Varying an antibody Fv against a DUF2188 protein

The target was a DUF2188 domain-containing protein from Sphingomonadales: MTKTLPPKLPHARYIVLHHDGAWKINLNNSYYGPFATQAAAVESATATARQASEGGYPASVLLMKGTEFETLWTSEAA

The starting binder was an antibody Fv: VH: QVQLVQSGAEVKKPGASVKVSCKASGYTFTMFAIHWVRQAPGQGLEWMGYIETHNGEPKYNEKFKGKATMTSDTSASTAYMELSSLRSDDTAVYYCARRLPPDYYMDYWGQGTTVTVSS VL: DIVMTQSPSTLSASVGDRVTITCKASQSVSRYLAWYQQKPGKAPKLLISDASTLRSGVPSRFSGSGSGTEFTLTISSLQPDDFATYFCQQYYRNLYTFGQGTKLEIK

A model of the two together, with the target as the first chain:
């Protein structure tokens, strides 16, 4: 019997950004928050991404810097 | 540590209403939806619906539309479910459980609230 | 609606036994299946997500397998603490339905 590879779970990308006067997290086009500081948003995004990774998702936390993104944390090696 | 603490047991007469609370701690409340699941005595688990805590939008199992009303208060990190027009067959344990985006399984559960409806 | 059917409904086994519980879906749920353990008077506890991913803190004697329409939960060597009712749950789409449960009784 040949083992069939399971379908991959989609990558969960938690994007930290400043939006409408507050720090927020975007995941799958939904906004979460608000947070008073960038640090608070990053801490929450990272804690949530780690939990998603424990549930089997490849996960990462990104900081939106103008038109670019900086990866702050990832569950997978590059 | 993640905790969901529900309000205490309720005994109600038919026709009354009940509002069950579910207070969350140990995580960012607005990052996780809260699901409601019932278990009638000696029965299995039945999904009732969820509330998206970041925007207050509920989604209901069609069976419970008009029976259940799901709300949340982000300042208190608390979700609520109100059951209206109670009948004896609404007697059950009602659980809240948190859902981690981007998925729909329930990783942490409240202790349950027993609602007993009897004349 | 996706119907989840568990078998057996009740299972009697001895400490040390290998136990297998089956969950069948009426249509494919891909890998989107969870297993829960519920002891009398207690809330369900998540054991396995994604059909086979063991939750942190769950004993390694528990394992899950399957995809599509057929899934199994296996306890490799039954312990007294494993006396409980087990539920599968699909979370692929609408209603996020649970199986009817399997009551595991220690002989």
């Amino acid at each position: 019997m040949t083992k069939t590879l399971p379908p991959k779970l989609p990558h969960a990308r938690y994007i930290v950004l400043h939006h409408d006067g507050a720090w927020k997290i975007n995941l799958n086009n939904s906004y979460y928050g608000p947070f008073a500081t960038q640090a608070a948003a990053v801490e929450s995004a990272t804690a949530t991404a780690r939990q998603a990774s424990e549930g089997g998702y490849p996960a990462s936390v990104l900081l939106m810097k103008g038109t670019e993104f900086e990866t702050l944390w990832t569950s997978e090696a590059a | 540590q993640v905790q969901l603490v529900q309000s205490g047991a309720e005994v109600k007469k038919p026709g009354a209403s009940v509002k069950v609370s579910c207070k969350a701690s140990g995580y960012t409340f607005t990052m996780f939806a809260i699901h409601w699941v019932r278990q009638a005595p000696g029965q299995g688990l039945e999904w009732m619906g969820y509330i998206e805590t970041h925007n207050g939008e509920p989604k209901y199992n069609e069976k419970f539309k008009g029976k259940a009303t799901m709300t949340s208060d982000t300042s208190a990190s608390t979700a609520y479910m109100e059951l209206s027009s109670l009948r004896s067959d609404d007697t059950a344990v009602y659980y809240c459980a948190r859902r981690l985006p981007p998925d729909y399984y329930m990783d942490y559960w409240g202790q349950g609230t027993t609602v007993t409806v009897s004349s | 609606d996706i119907v989840m059917t568990q078998s057996p409904s009740t299972l009697s086994a001895s400490v040390g036994d290998r136990v297998t519980i089956t969950c069948k879906a009426s249509q494919s749920v891909s890998r989107y299946l969870a297993w829960y353990q519920q002891k009398p008077g207690k809330a369900p506890k998540l054991l396995i997500s994604d059909a086979s991913t063991l939750r942190s803190g769950v004993p390694s004697r528990f394992s899950g397998s399957g995809s599509g329409t057929e899934f199994t939960l296996t306890i490799s060597s039954l312990q007294p603490d494993d006396f409980a009712t087990y539920f599968c749950q699909q979370y692929y789409r609408n209603l996020y339905t649970f199986g009817q449960g399997t009551k595991l009784e220690i002989k």

In the starting model, the heavy chain covered a target helix bearing S44, T48, Q51, A52 and G55, along with strand residues Y14, I25, L27 and Y32 and loop residues F35 and Y57. The light chain met the target's P7 to L9 loop and G55. Binder residues here are labelled heavy or light and numbered sequentially along each chain. Nothing was measured: both the structures and the binding changes came from a model's prediction and rating of each variant's interface.

The first trial, heavy Y105→R in CDR-H3, was predicted to be neutral, so the starting design remained the running best. The tyrosine had only grazed target G55, which suggested there was little to lose. The arginine variant could not be placed reliably.

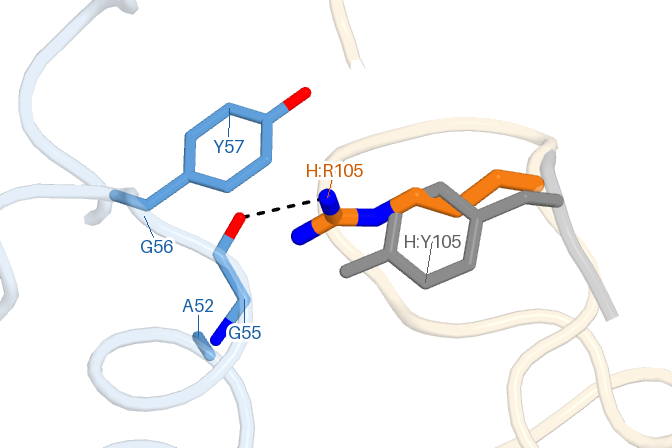
Heavy Y105→R near target G55 and Y57, with the old side chain gray, the new one orange and target residues blue. Throughout, dashed lines are the polar contacts of just the one model drawn; the text goes by what most predictions agree on, which may be fewer bonds.

Light R31→L, in CDR-L1, left predicted affinity about the same and was not kept. Arginine had rested against target P7, K8 and L9, and leucine lay against P6, P7 and L9. Similar packing seemed to serve with or without the positive charge.

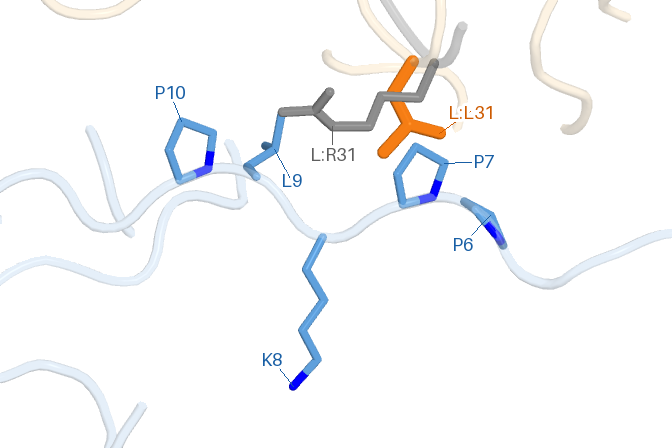
Light R31→L beside the target loop from P6 to P10.

Heavy M31→E, in CDR-H1, was predicted to impair binding. Methionine had nestled among target Y14, I25, Y32 and T48. The variant's pose was uncertain, but burying a carboxylate in this largely nonpolar patch would probably be costly.

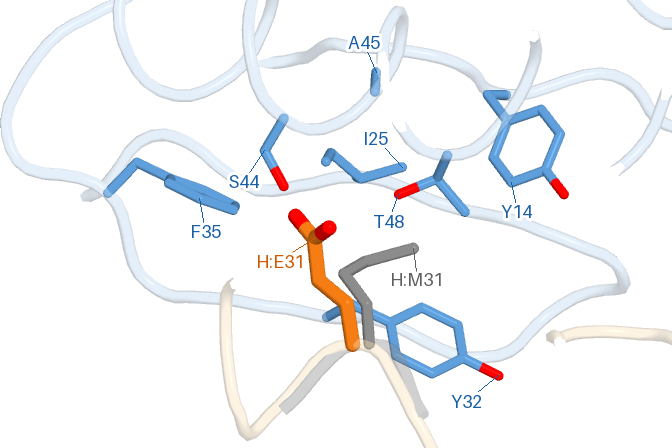
Heavy M31→E laid onto the earlier pose, among target Y14, I25, Y32 and T48.

With heavy R98→K, at the base of CDR-H3, predicted affinity decreased. Arginine had formed a hydrogen bond to target Q51, and no dependable pose emerged for lysine. Since both are positive, arginine's reach and hydrogen-bonding geometry may have been what mattered.

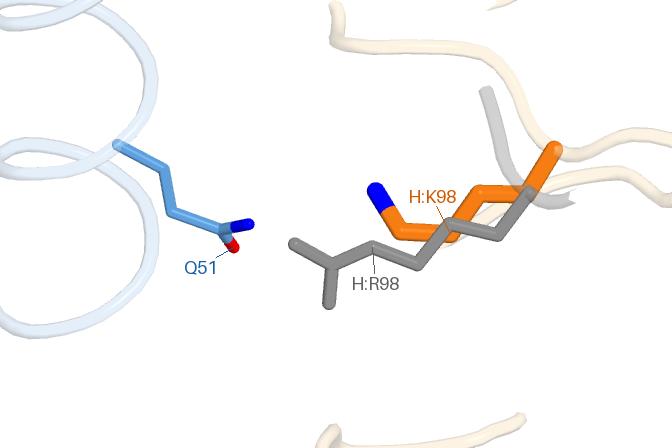
Heavy R98→K next to target Q51.

Heavy L100→K, also in CDR-H3, was computed to be unfavorable. Leucine had lain against Q51 and A52 on the target helix. The model did not settle where lysine went, though a charged, flexible side chain was plausibly a poor substitute for that nonpolar contact.

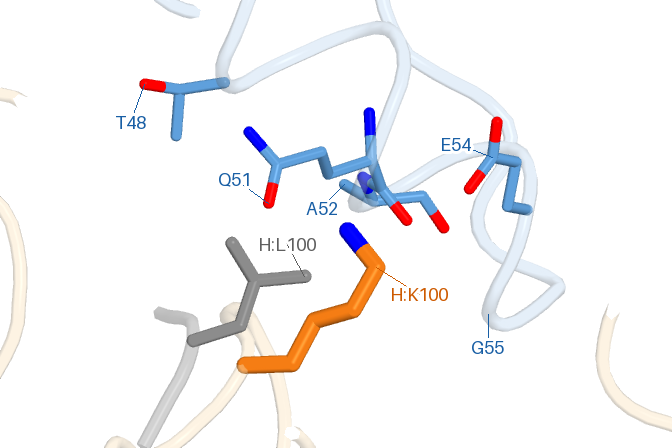
Heavy L100→K laid onto the earlier pose, near target T48, Q51 and A52.

Heavy Y105→M was predicted to be neutral and was set aside. Methionine brushed target G55 and Y57, hardly more than tyrosine had managed, while heavy P101 lost its packing against target L27. In this background, the position appeared tolerant.

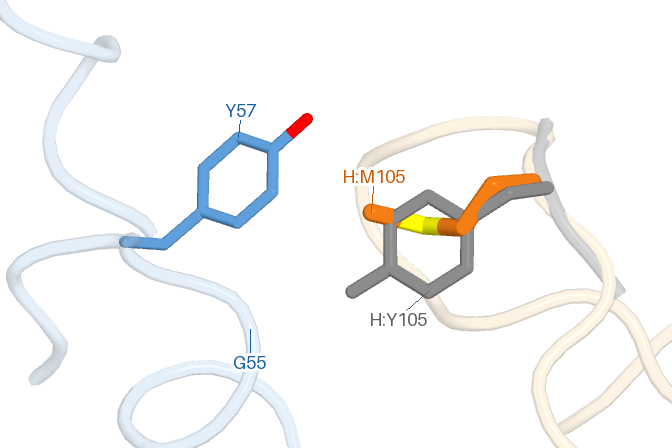
Heavy Y105→M with target G55 and Y57.

The heavy M31→Y variant was predicted to bind more weakly. No trustworthy contacts were available for it, but a rigid ring may have fitted poorly where flexible methionine had bent between target Y14, I25, Y32 and T48. Together with the glutamate result, this suggested that both shape and polarity counted.

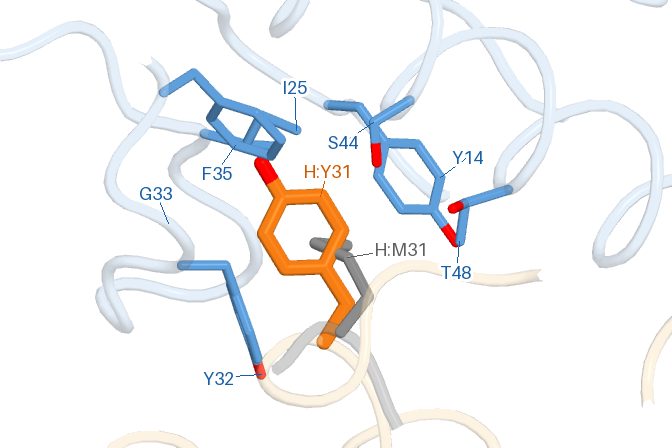
Heavy M31→Y laid onto the earlier pose, among target Y14, I25, Y32 and T48.

Heavy R98→W was predicted to be deleterious. The model gave no reliable picture of what replaced the hydrogen bond to target Q51. Tryptophan, like lysine, can donate a hydrogen bond, yet neither apparently stood in for arginine's guanidinium group.

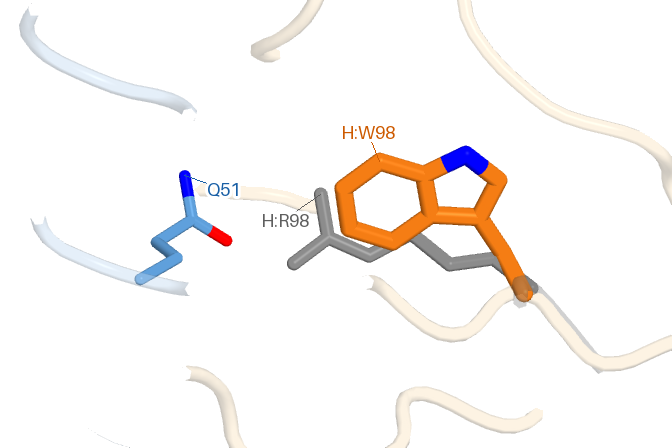
Heavy R98→W laid onto the earlier pose, beside target Q51.

Heavy L100→E decreased predicted affinity, leaving the starting design as the running best. Its pose was also uncertain. With both charges disfavored, the likeliest reading was that the surface at target Q51 and A52 preferred an uncharged, hydrophobic partner.

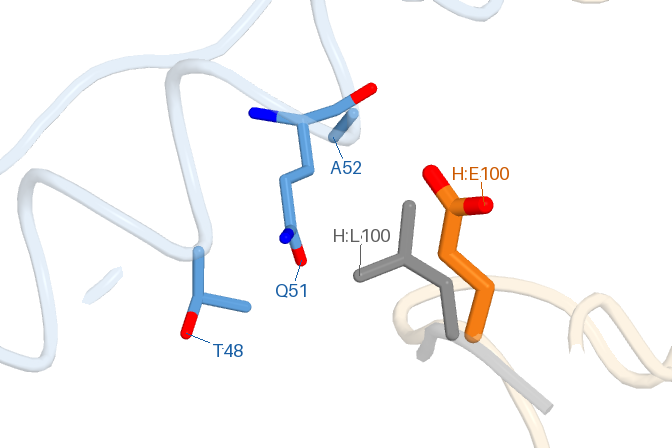
Heavy L100→E near target T48, Q51 and A52.

Heavy D103→G, in CDR-H3, was predicted to improve binding greatly and became the running best. Aspartate had both packed against target Y57 and hydrogen-bonded to it, whereas glycine scarcely reached it. In exchange, heavy Y105 now packed against that tyrosine and light D50 formed a hydrogen bond to it. Removing the side chain may have given these neighbors room to make better contacts.

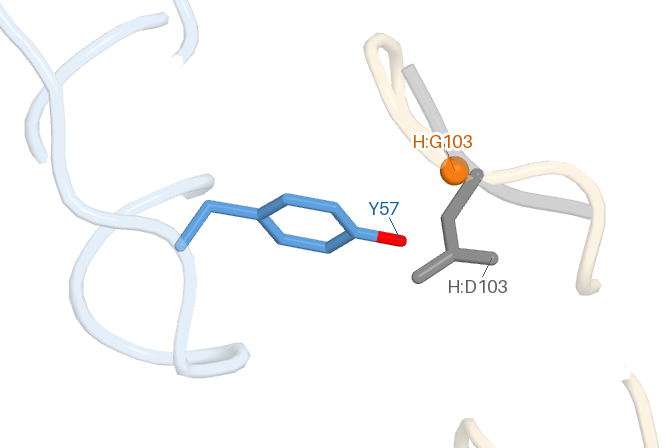
Heavy D103→G beside target Y57.

On that new background, heavy P102→M in CDR-H3 was computed to be unfavorable. Methionine kept proline's contacts with target A12 and Y57 and added P10 and L27. However, the backbone of heavy P101 lost its hydrogen bond to target Y14, and light T53 came away from target G55. The extra packing apparently did not repay those losses.

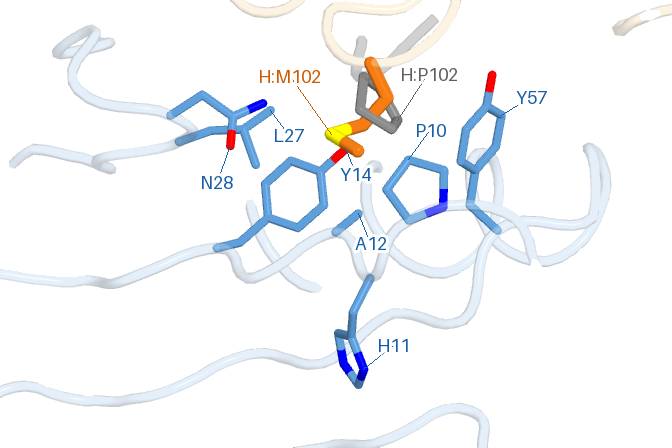
Heavy P102→M among target P10, A12, Y14, L27 and Y57.

Heavy Y105→G was predicted to impair binding severely. Tyrosine had been packing against target Y57, while glycine made no lasting contact, and light T53 again lost target G55. The neutral changes at this position had been made before heavy D103→G, so the ring had probably gained importance since then. A second glycine may also have left the loop too flexible.

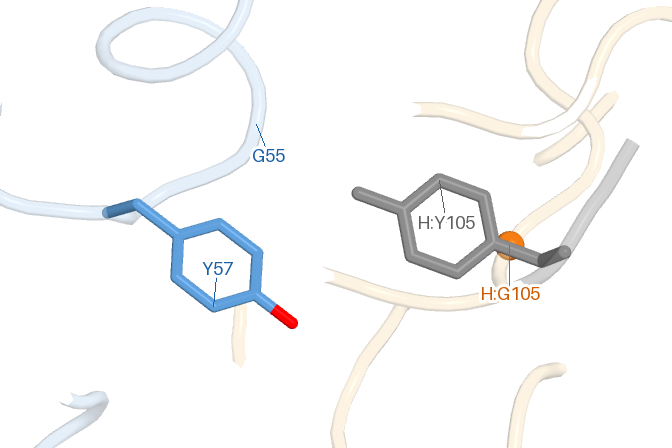
Heavy Y105→G with target G55 and Y57.

With heavy T30→I, in CDR-H1, predicted affinity increased, and the change joined the running best. Threonine had only skimmed target Y32 and G33, but isoleucine packed against G33 and F35. A somewhat larger, nonpolar side chain seemed well suited to a surface formed by glycine and a phenyl ring.

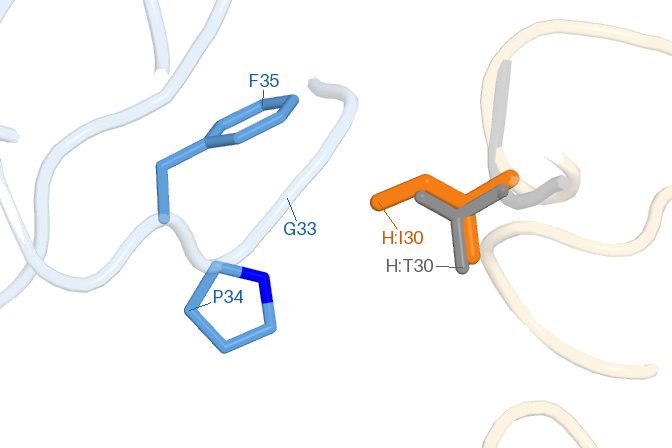
Heavy T30→I next to target G33, P34 and F35.

The heavy I30→W variant was predicted to bind far more weakly, so isoleucine stayed. Tryptophan reached target Y32 as well as G33 and F35, but heavy T28 lost its packing against target F35 and S44, and the hydrogen bond from the heavy P101 backbone to target Y14 disappeared. The indole was probably too bulky to fit without displacing its neighbors.

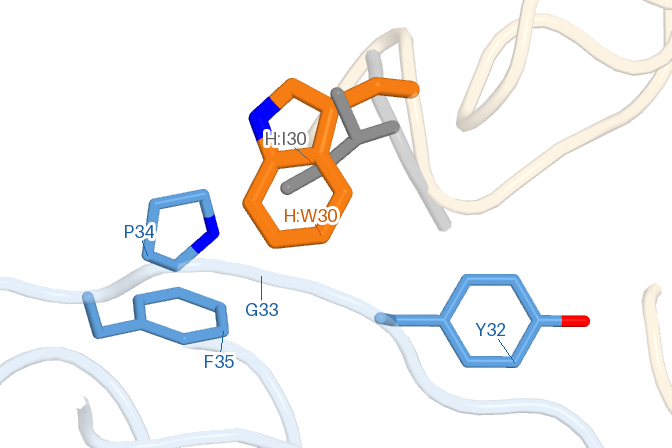
Heavy I30→W beside target Y32, G33, P34 and F35.

Light S49→W, a framework change, was predicted to be strongly deleterious. Tryptophan pressed against target G55, which serine had hardly reached, and the binding pose moved. Light R31 and light D50 both lost their packing against target L9, and the latter also lost its hydrogen bond to target Y57. The large ring may have acted as a wedge.

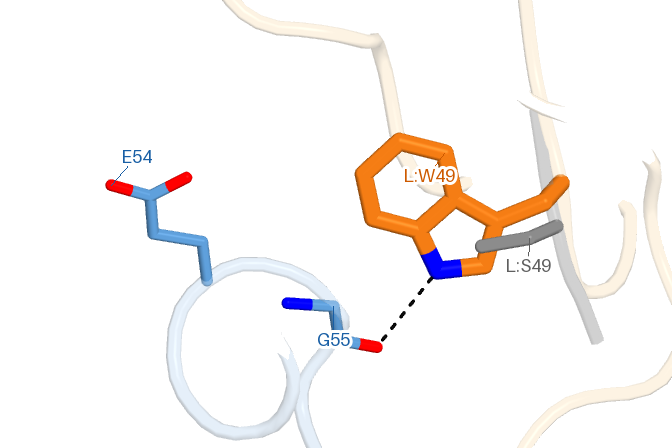
Light S49→W near target E54 and G55.

Heavy P102→E was predicted to be beneficial and was carried forward. Where proline had touched target A12 and Y57, glutamate packed against Y14, L27 and Y57 and hydrogen-bonded to Y14. Heavy P101 gained contact with target T48 but gave up its backbone bond to Y14. Light R31 also lost a hydrogen bond to the target P7 backbone, and light D50 lost its packing against target L9. Methionine had broken the same bond to target Y14 without replacing it, which may explain why the two changes diverged.

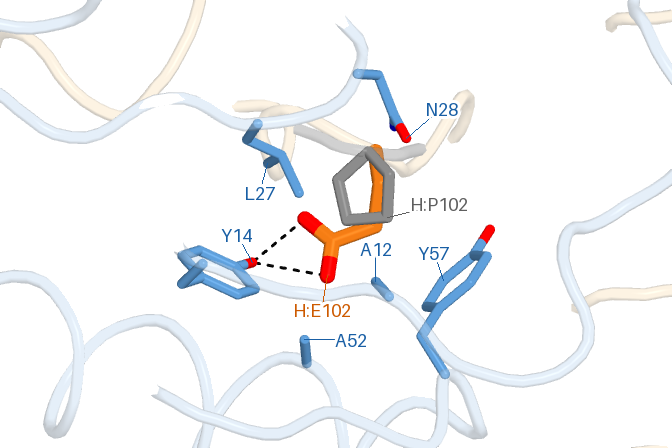
Heavy P102→E among target A12, Y14, L27 and Y57.

Light N94→D, in CDR-L3, was predicted to improve binding and became the running best. Asparagine had made no consistent contact. Aspartate lay against target T2, K3 and L5 and hydrogen-bonded to the K3 backbone, including through its own backbone. Heavy Y104 gained packing against target P6 and a hydrogen bond to its backbone, while heavy P101 packed against target Y14. The gain probably came from engaging the target's N-terminal segment, though the contacts did not explain why aspartate did so when asparagine had not.

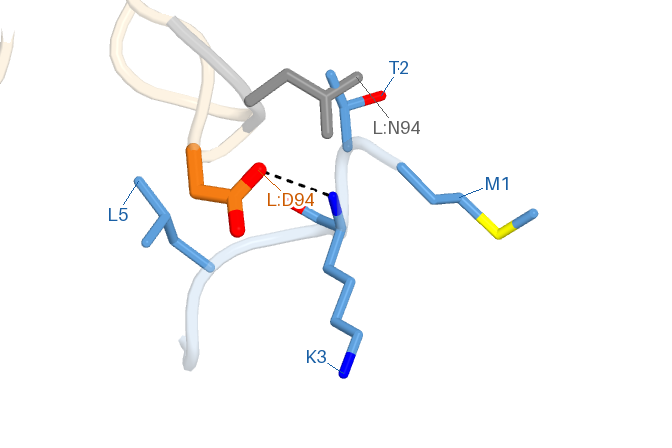
Light N94→D with target M1, T2, K3 and L5.

The best design overall carried heavy T30→I + heavy P102→E + heavy D103→G + light N94→D. It was predicted to bind far more tightly than the start, and its interface was modelled with confidence.

Its sequence was: VH: QVQLVQSGAEVKKPGASVKVSCKASGYTFIMFAIHWVRQAPGQGLEWMGYIETHNGEPKYNEKFKGKATMTSDTSASTAYMELSSLRSDDTAVYYCARRLPEGYYMDYWGQGTTVTVSS VL: DIVMTQSPSTLSASVGDRVTITCKASQSVSRYLAWYQQKPGKAPKLLISDASTLRSGVPSRFSGSGSGTEFTLTISSLQPDDFATYFCQQYYRDLYTFGQGTKLEIK

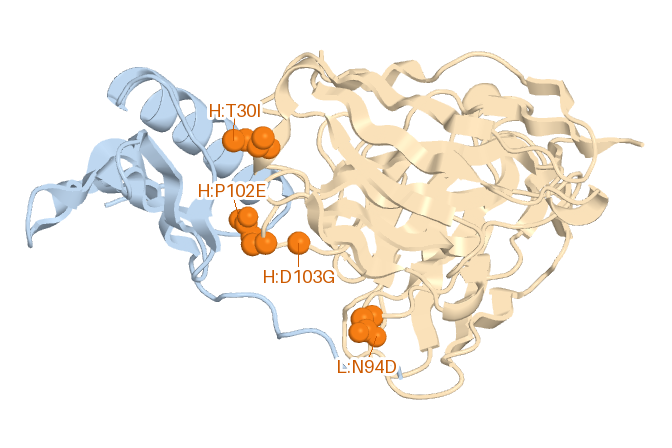
The whole final complex, with the target pale blue, the binder pale orange and the changed side chains as orange spheres.

Against this target, the predictions favored a core of medium-sized hydrophobic side chains: heavy M31 among target Y14, I25, Y32 and T48, heavy I30 against target G33 and F35, and heavy L100 on the helix. Around that core they favored specific polar partners, with heavy R98 bonding to target Q51, heavy E102 to target Y14, and light D94 to the backbone of target K3. Near target Y57, they preferred glycine at heavy 103 together with tyrosine at heavy 105.

The predictions disfavored either charge at heavy 100, glutamate or tyrosine at heavy 31, lysine or tryptophan at heavy 98, and methionine at heavy 102. The largest predicted losses came from removing the heavy Y105 ring once it was engaged, and from tryptophan at heavy 30 or light 49, where added local packing came at the expense of contacts elsewhere.